User: The target is Sulfurisphaera tokodaii glutamine--fructose-6-phosphate aminotransferase (GlmS): VIEEIKNAERVIVIGAGTSYHAGLYFSIELNRLGINSLPVIASEYYNVRSKKGDLVFAISQSGETIDVLQGIRMMRNSGAKIISLTNVIESAIARESDYKIYMRAGPEIGVAATKTFTTQLASILFILSVLKKENLKKMEK

The starting antibody Fv, its heavy (HC) and light (LC) chains each numbered sequentially: VH: QLQLQESGPGLVKPSETLTLTCTVSGGSISSRSYYWVWIRQPPGKGLEWIGHISYSGRTYYNPSLKSRVTVSVDTSKNQFSLKLNSVAATDTALYYCARTFWGDLGSAFDIWGQGTLVTVSS VL: QSALTQPASVSGSPGQSITISCTGTSSDVGSYNLVSWYQQHPGKAPELMIYKVSNRPSGVSDRFSGSKSGNTASLTISGLQAEDEADYYCSSYTSDYTWVFGGGTKLTVL

Structure prediction before any mutation:
């Protein structure tokens, strides 16, 4: 996953509601690291022209967010690769993704809506910490 | 707290156009978290999804009705509307407007109007 | 014709558990965790009982539960009460970006 983010020509981050806000934060921090990134409100996915070389980072707690699912299908058909961040194994979004990140790996996931946003942010912060660490290694070289 | 109210004629002649309006109160039709839906129920029969529309006017329709149906939104009046062309007796039904929550927590029809009966008769 | 198959009727005695099935295809129930269930009492609008296969909205009794296996979703009502007598509809999202309903099931409480 980290290598895909680093090698992408552009990272498109798509989500709805609170997942969009988590994605907006991620996109801002990616741009600060020199990674070209575009945050997308899922309901407006059809305004975005994707292409081969794009990486789509799809954020959906349920893995069943319809606008996200429609967006990743369109972007995949245009040649983009899809990474999903979801809490549900075998959800529709996870099944249609090339790479999958699961926020919780427990068997009985019963999470209140407010905990969903915190879990998304924690996963995003972890990814960013690894990317920042690799940037420091490059500079030391 | 949010309520939906259907309005329109109870009787429409065959081959004419049925127009219904749903007024949203206690909330805004402009929210990106919701889509606005028309569903009908012929007398003594089950539910049929007609179509839905977002705040921005994006629509999806039941394929069996797509050639005859238009759903529209008027944000200034906090209303959305159904237009069904070339009606026949088989279009006699109780017509509901409803709200679909639409987002990360899934999607379903969570708020329904009371329904309005439309009879197609000559 | 409904796209989802439900039994026309089911019955049970007070205190029993009953299950209503909703069978679709791999293009709807089988592909999406977007099955919902609606209760409709005579002369009234439907009410959402279950969404996302197994989630209860606020205010719905925990006697109502939902599940899915393959192309079939199920609504289970435990501790059956007279007020549960109603028509029940399932609904699913489809790969064609549409929604479909089951034909409905009349629940009779004996």
């Amino acid at each position: 996953v980290i290598e895909e983010i680093k090698n992408a020509e552009r990272v498109i981050v798509i989500g709805a509601g609170t997942s969009y806000h988590a994605g907006l934060y991620f996109s801002i921090e990616l741009n600060r690291l020199g990674i070209n990134s575009l945050p997308v409100i899922a309901s407006e996915y059809y305004n975005v022209r994707s292409k081969k070389g794009d990486l789509v980072f799809a954020i959906s707690q349920s893995g069943e967010t319809i606008d996200v699912l429609q967006g990743i299908r369109m972007m995949r058909n245009s040649g983009a690769k899809i990474i999903s961040l979801t809490n549900v194994i075998e959800s529709a979004i996870a099944r249609e993704s090339d790479y999958k990140i699961y926020m919780r790996a427990g068997p009985e996931i019963g999470v209140a809506a407010t905990k969903t946003f915190t879990t998304q942010l924690a996963s995003i912060l972890f990814i960013l910490s690894v990317l920042k660490k690799e940037n420091l290694k490059k500079m030391e070289k | 707290q949010l309520q939906l109210q259907e309005s329109g004629p109870g009787l429409v002649k065959p081959s004419e156009t049925l127009t219904l309006t749903c007024t949203v109160s206690g909330g805004s039709i402009s929210s990106r978290s919701y889509y606005w839906v028309w569903i009908r129920q012929p007398p003594g029969k089950g539910l049929e999804w007609i179509g839905h529309i977002s705040y921005s006017g994006r629509t999806y329709y039941n394929p069996s009705l797509k050639s005859r149906v238009t759903v529209s939104v008027d944000t200034s009046k906090n209303q959305f509307s159904l237009k069904l062309n070339s009606v026949a007796a088989t279009d006699t039904a109780l017509y509901y407007c409803a709200r679909t929550f639409w987002g990360d927590l899934g999607s379903a029809f969570d708020i329904w109007g009371q329904g309005t009966l439309v009879t197609v008769s000559s | 014709q409904s796209a989802l198959t439900q039994p026309a009727s089911v019955s049970g005695s007070p205190g029993q558990s009953i299950t209503i099935s909703c069978t679709g295809t791999s293009s709807d129930v089988g592909s999406y965790n977007l099955v919902s269930w609606y209760q409709q009492h005579p002369g009234k609008a439907p009410e959402l009982m279950i969404y996302k296969v197994s989630n209860r909205p606020s205010g719905v009794s925990d006697r109502f539960s939902g599940s899915k296996s393959g192309n079939t979703a199920s609504l289970t009502i435990s501790g059956l009460q007279a007020e549960d007598e109603a028509d029940y509809y399932c609904s699913s999202y489809t790969s064609d970006y549409t929604w479909v309903f089951g034909g409905g099931t009349k629940l009779t409480v004996l």

Reply: All structures and binding outcomes here are predictions, untested by experiment.

User: What does HC H52Y + W102Y do?

Reply: The starting design, our reference, has no reliable pose to read contacts from. Predicted binding stays just as poor, so neither change is kept.

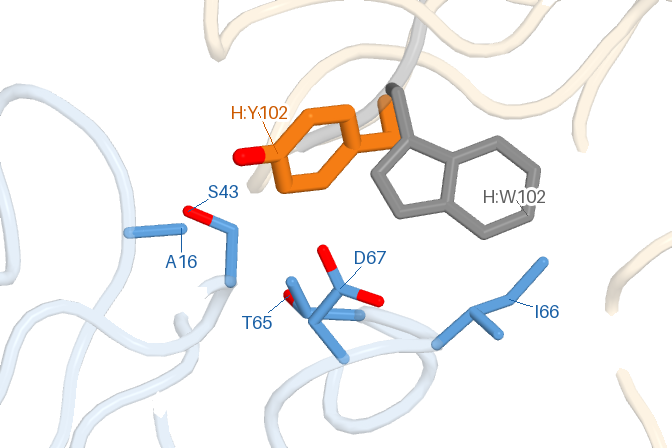
HC W102Y near target I66 and D67, with the old side chain gray, the new one orange and target residues blue. In every panel, a dashed line is a polar contact in that particular model; some don't hold up in repeat predictions, and the text doesn't count them.

User: And LC S31E + L34Y + S95Q?

Reply: These residues have no dependable contacts either. Predicted binding is unchanged, the pose remains uncertain, and the reference stands.

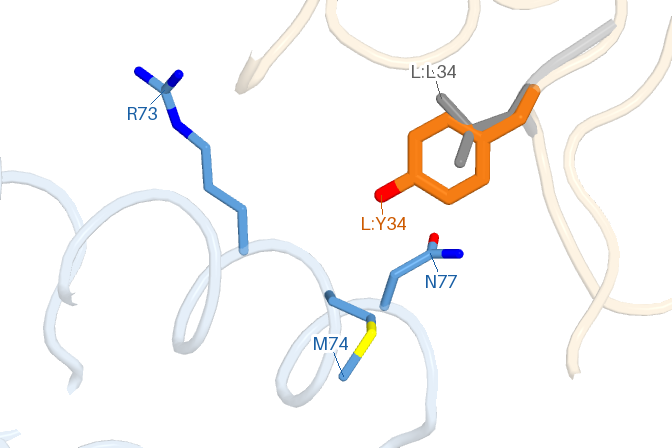
LC L34Y near target R73, M74 and N77, with the old binder overlaid on the new pose.

User: What about HC R58I + D104F?

Reply: Their original partners are likewise unknown. The modelled interaction is equally poor and still unsettled, so this mutant is dropped.

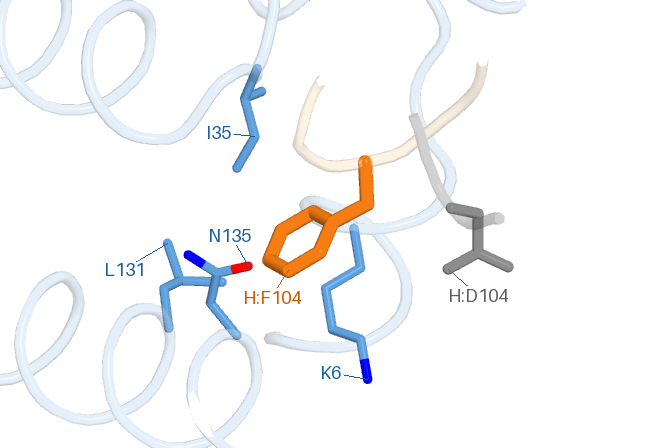
HC D104F near target K6, I35 and L131, with the old binder overlaid on the new pose.

User: HC S54Y + W102Y + L105S?

Reply: Again there are no trustworthy starting contacts. Predicted binding is greatly improved, making this the reference. HC Y54 lies against target S43 and E44 and hydrogen-bonds to both, HC Y102 rests on target I66 and D67, and HC S105 makes no lasting contact. Tyrosine's reach may help at HC 54, but no change is isolated, and W102Y did not rescue the earlier mutant.

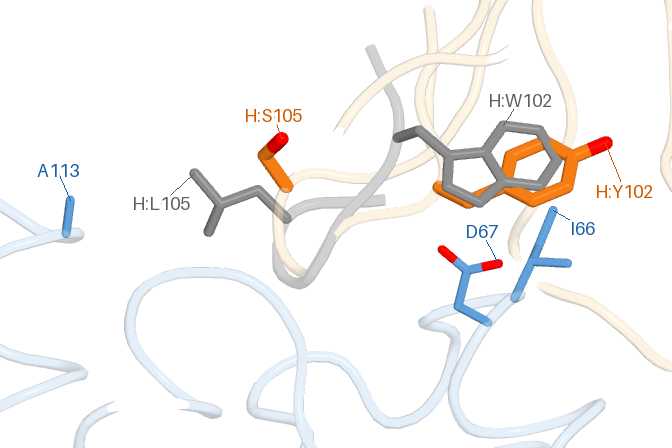
HC W102Y + L105S with target I66, D67 and A113.

User: How does HC F101D + LC T94A + LC S95G + LC D96S fare?

Reply: Only LC S95 reaches the target, grazing R73. The modelled interaction gets slightly stronger, and all are kept. LC S96 brushes target Q70 and R73. HC D104 gains hydrogen bonds to target Q61 and S62, and HC Y102 trades packing for a backbone bond with target D67, while HC Y60 loses its bonds to target Y45 and Q70. The benefit may be indirect.

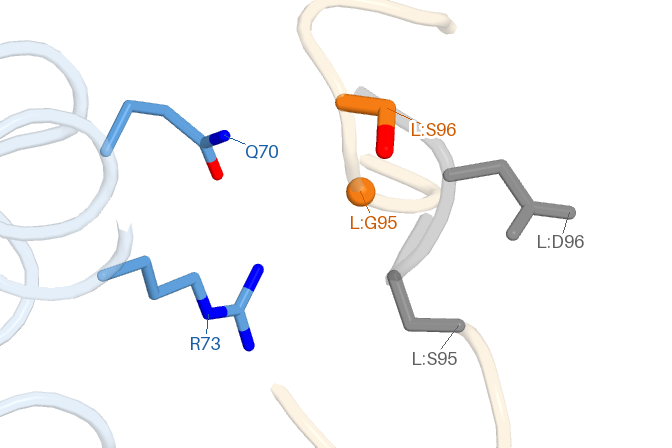
LC S95G + D96S with target Q70 and R73.

User: And HC G103S alone?

Reply: The glycine skims target A16 and T65. The change is predicted to be harmless, but is not adopted. Serine nestles against target A16, while HC Y102 swaps its backbone bond with target D67 for packing, so gains and losses may cancel.

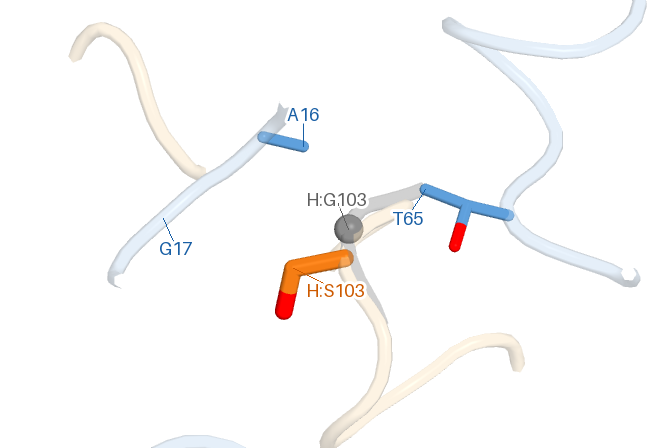
HC G103S with target A16, G17 and T65.

User: What happens with HC Y60N + T100L?

Reply: HC Y60 lightly touches target Y45, and HC T100 has no stable partner. Predicted binding is reduced, so the reference holds. Neither new residue engages the target, and HC Y102 loses its backbone bond with target D67, perhaps through a loop shift.

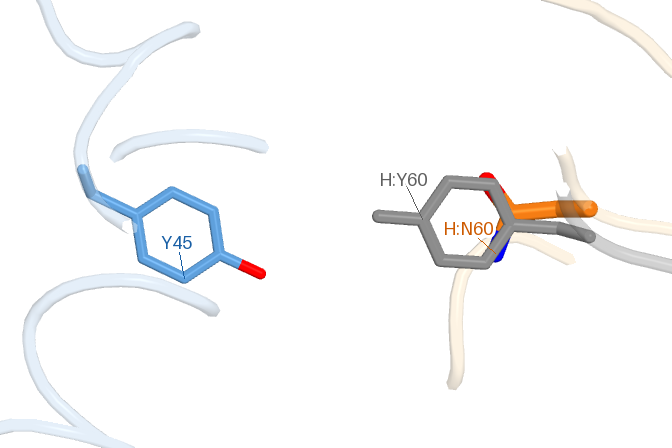
HC Y60N with target Y45.

User: And HC H52Y + Y60N?

Reply: HC H52 has no regular contact, while HC Y60 grazes target Y45. The modelled interaction gets slightly weaker, and the pair is discarded. Neither replacement holds the target, and HC D104 loses hydrogen bonds to target Q61 and S62, a possible cause.

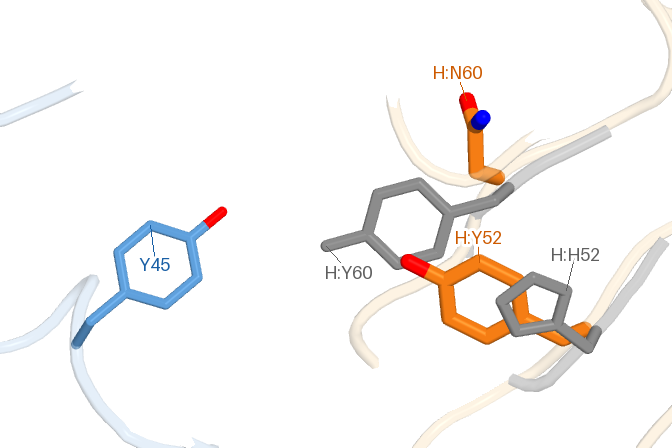
HC H52Y + Y60N with target Y45.

User: What of HC S33T + HC Y60N + HC D104E + LC S96D?

Reply: HC D104 hydrogen-bonds to target Q61, S62 and T65; the others make marginal contact at most. Predicted binding is slightly improved, giving a new reference. The longer HC E104 keeps those partners, adds a bond to target S60 and fits against S60 and Q61. That could contribute, though its effect cannot be separated from the rest.

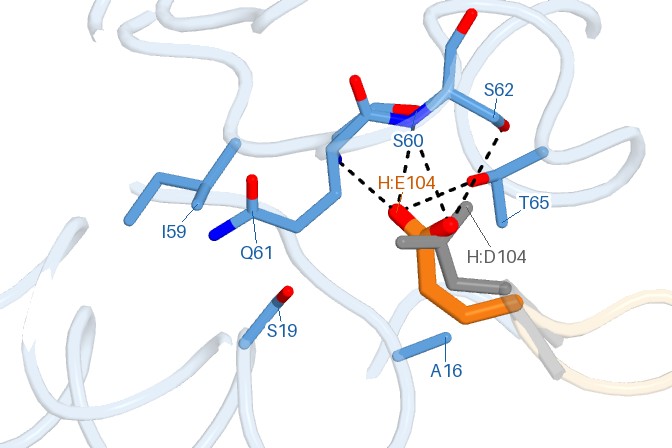
HC D104E with target S60, Q61, S62 and T65.

User: HC S56R + E104D + S107V?

Reply: HC S56 hydrogen-bonds to target Y46, HC E104 has the contacts just described, and HC S107 brushes target I66. The combination is predicted to be helpful and becomes the reference. HC R56 lies against target E44 in a salt bridge, HC D104 bonds to target S19 and T65, and HC V107 has no persistent contact. The new charge pair plausibly contributes.

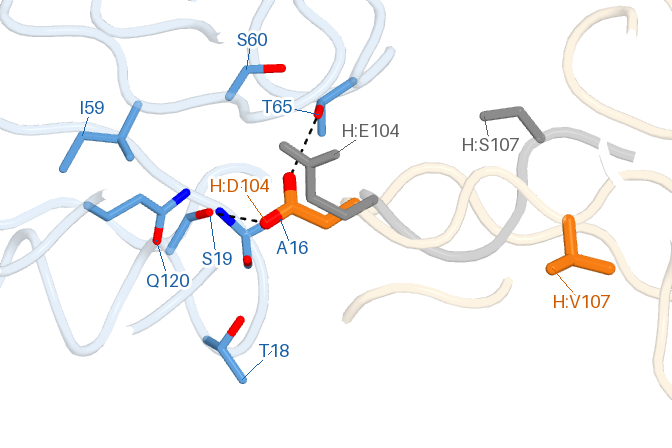
HC E104D + S107V with target S19, S60 and T65.

User: How about HC Y102L + LC S31D + LC Y97N?

Reply: Both tyrosines press against target I66 and hydrogen-bond to D67, with LC Y97 also covering target Q70. The LC S31 backbone bonds to target R95. The modelled interaction gets much weaker, so nothing is kept. HC L102 and LC D31 preserve their positions' contacts, but LC N97 only skims target Y45, I66 and Q70. Losing that ring and its hydroxyl is the likeliest cause, although the other changes may matter.

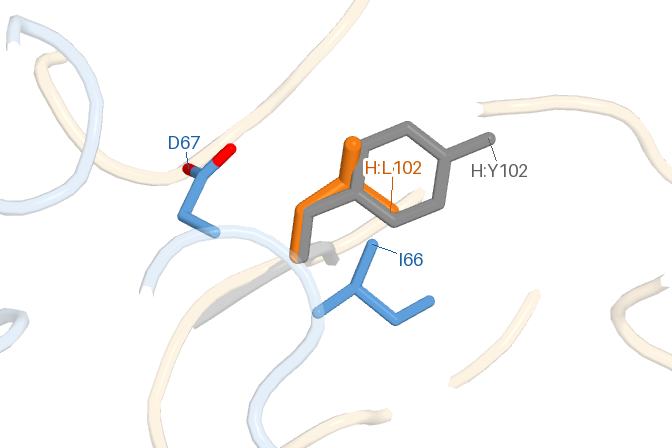
HC Y102L with target I66 and D67.

User: And HC R32Y + LC D96S?

Reply: HC R32 leans on target I41 and bonds through its backbone to target S43; LC D96 grazes target Q70 and R73. Predicted binding is essentially unchanged, and the reference stays. The same contacts persist, suggesting that neither charge is essential.

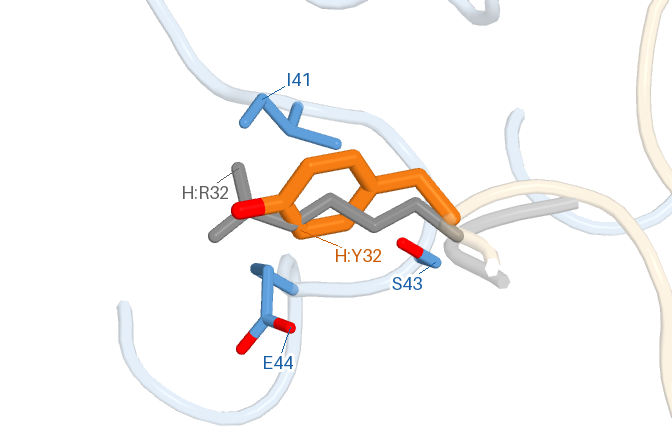
HC R32Y with target I41, S43 and E44.

User: What does HC R56H + LC W99Y do?

Reply: HC R56 forms the salt bridge with target E44, and LC W99 sits against target I66. The pair is predicted to be harmful and is dropped. LC Y99 still meets target I66, but HC H56 only brushes target E44 and Y46. Histidine, shorter and mostly neutral, probably cannot replace arginine's charge pairing.

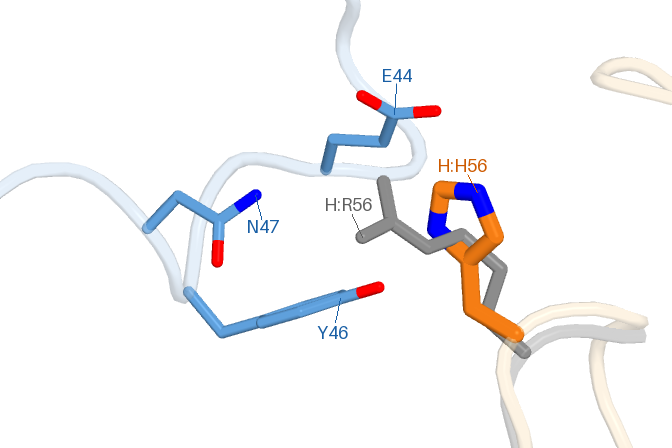
HC R56H with target E44, Y46 and N47.

User: And HC R32Y + HC D104E + LC D96S?

Reply: HC D104 bonds to target S19 and T65, HC R32 meets target I41 and S43, and LC D96 skims target Q70 and R73. Predicted binding is slightly reduced, leaving the reference in place. HC E104 keeps target S19 and reaches Q61, but loses the T65 bond. Since the other changes were neutral together, glutamate appears responsible. Its earlier success may reflect its companions or different surroundings.

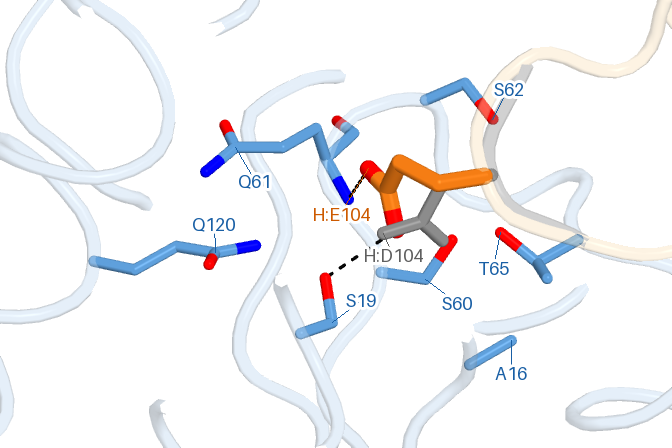
HC D104E with target S19, Q61 and T65.

User: Which design is best overall, and what does this target want?

Reply: The reference established by HC S56R + E104D + S107V, with a confident pose and far better predicted binding than the start: VH: QLQLQESGPGLVKPSETLTLTCTVSGGSISSRTYYWVWIRQPPGKGLEWIGHIYYRGRTNYNPSLKSRVTVSVDTSKNQFSLKLNSVAATDTALYYCARTDYGDSGVAFDIWGQGTLVTVSS VL: QSALTQPASVSGSPGQSITISCTGTSSDVGSYNLVSWYQQHPGKAPELMIYKVSNRPSGVSDRFSGSKSGNTASLTISGLQAEDEADYYCSSYAGDYTWVFGGGTKLTVL

It carries HC S33T + S54Y + S56R + Y60N + F101D + W102Y + L105S + S107V and LC T94A + S95G.

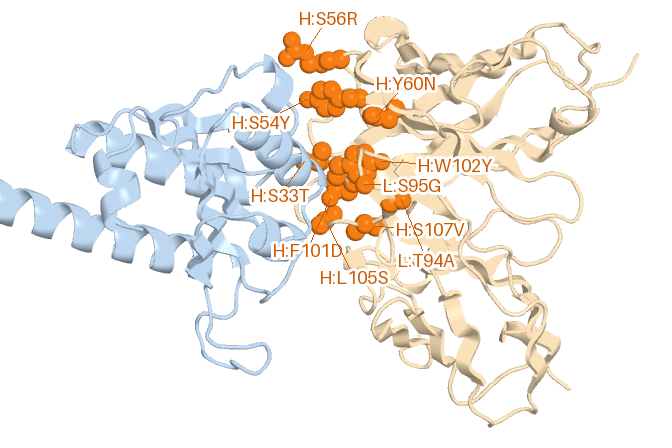
The final complex, with the target pale blue, the binder pale orange and side chains differing from the start as orange spheres.

The predictions favor aromatic and nonpolar side chains around target I66, supplied by HC Y102 and LC L34, Y93, Y97 and W99. Polar partners surround this patch: HC Y35, HC R58 and LC Y97 engage target D67, while LC Y32 bonds to target R73.

They also favor tyrosine at HC 54 and arginine at HC 56 beside target E44, and a hydrogen-bonding carboxylate at HC 104, with aspartate slightly preferred in the final setting. HC 32 and LC 96 appear tolerant. Judging from combined changes, the things to avoid are a small polar residue at LC 97 and loss of the long, positive side chain at HC 56.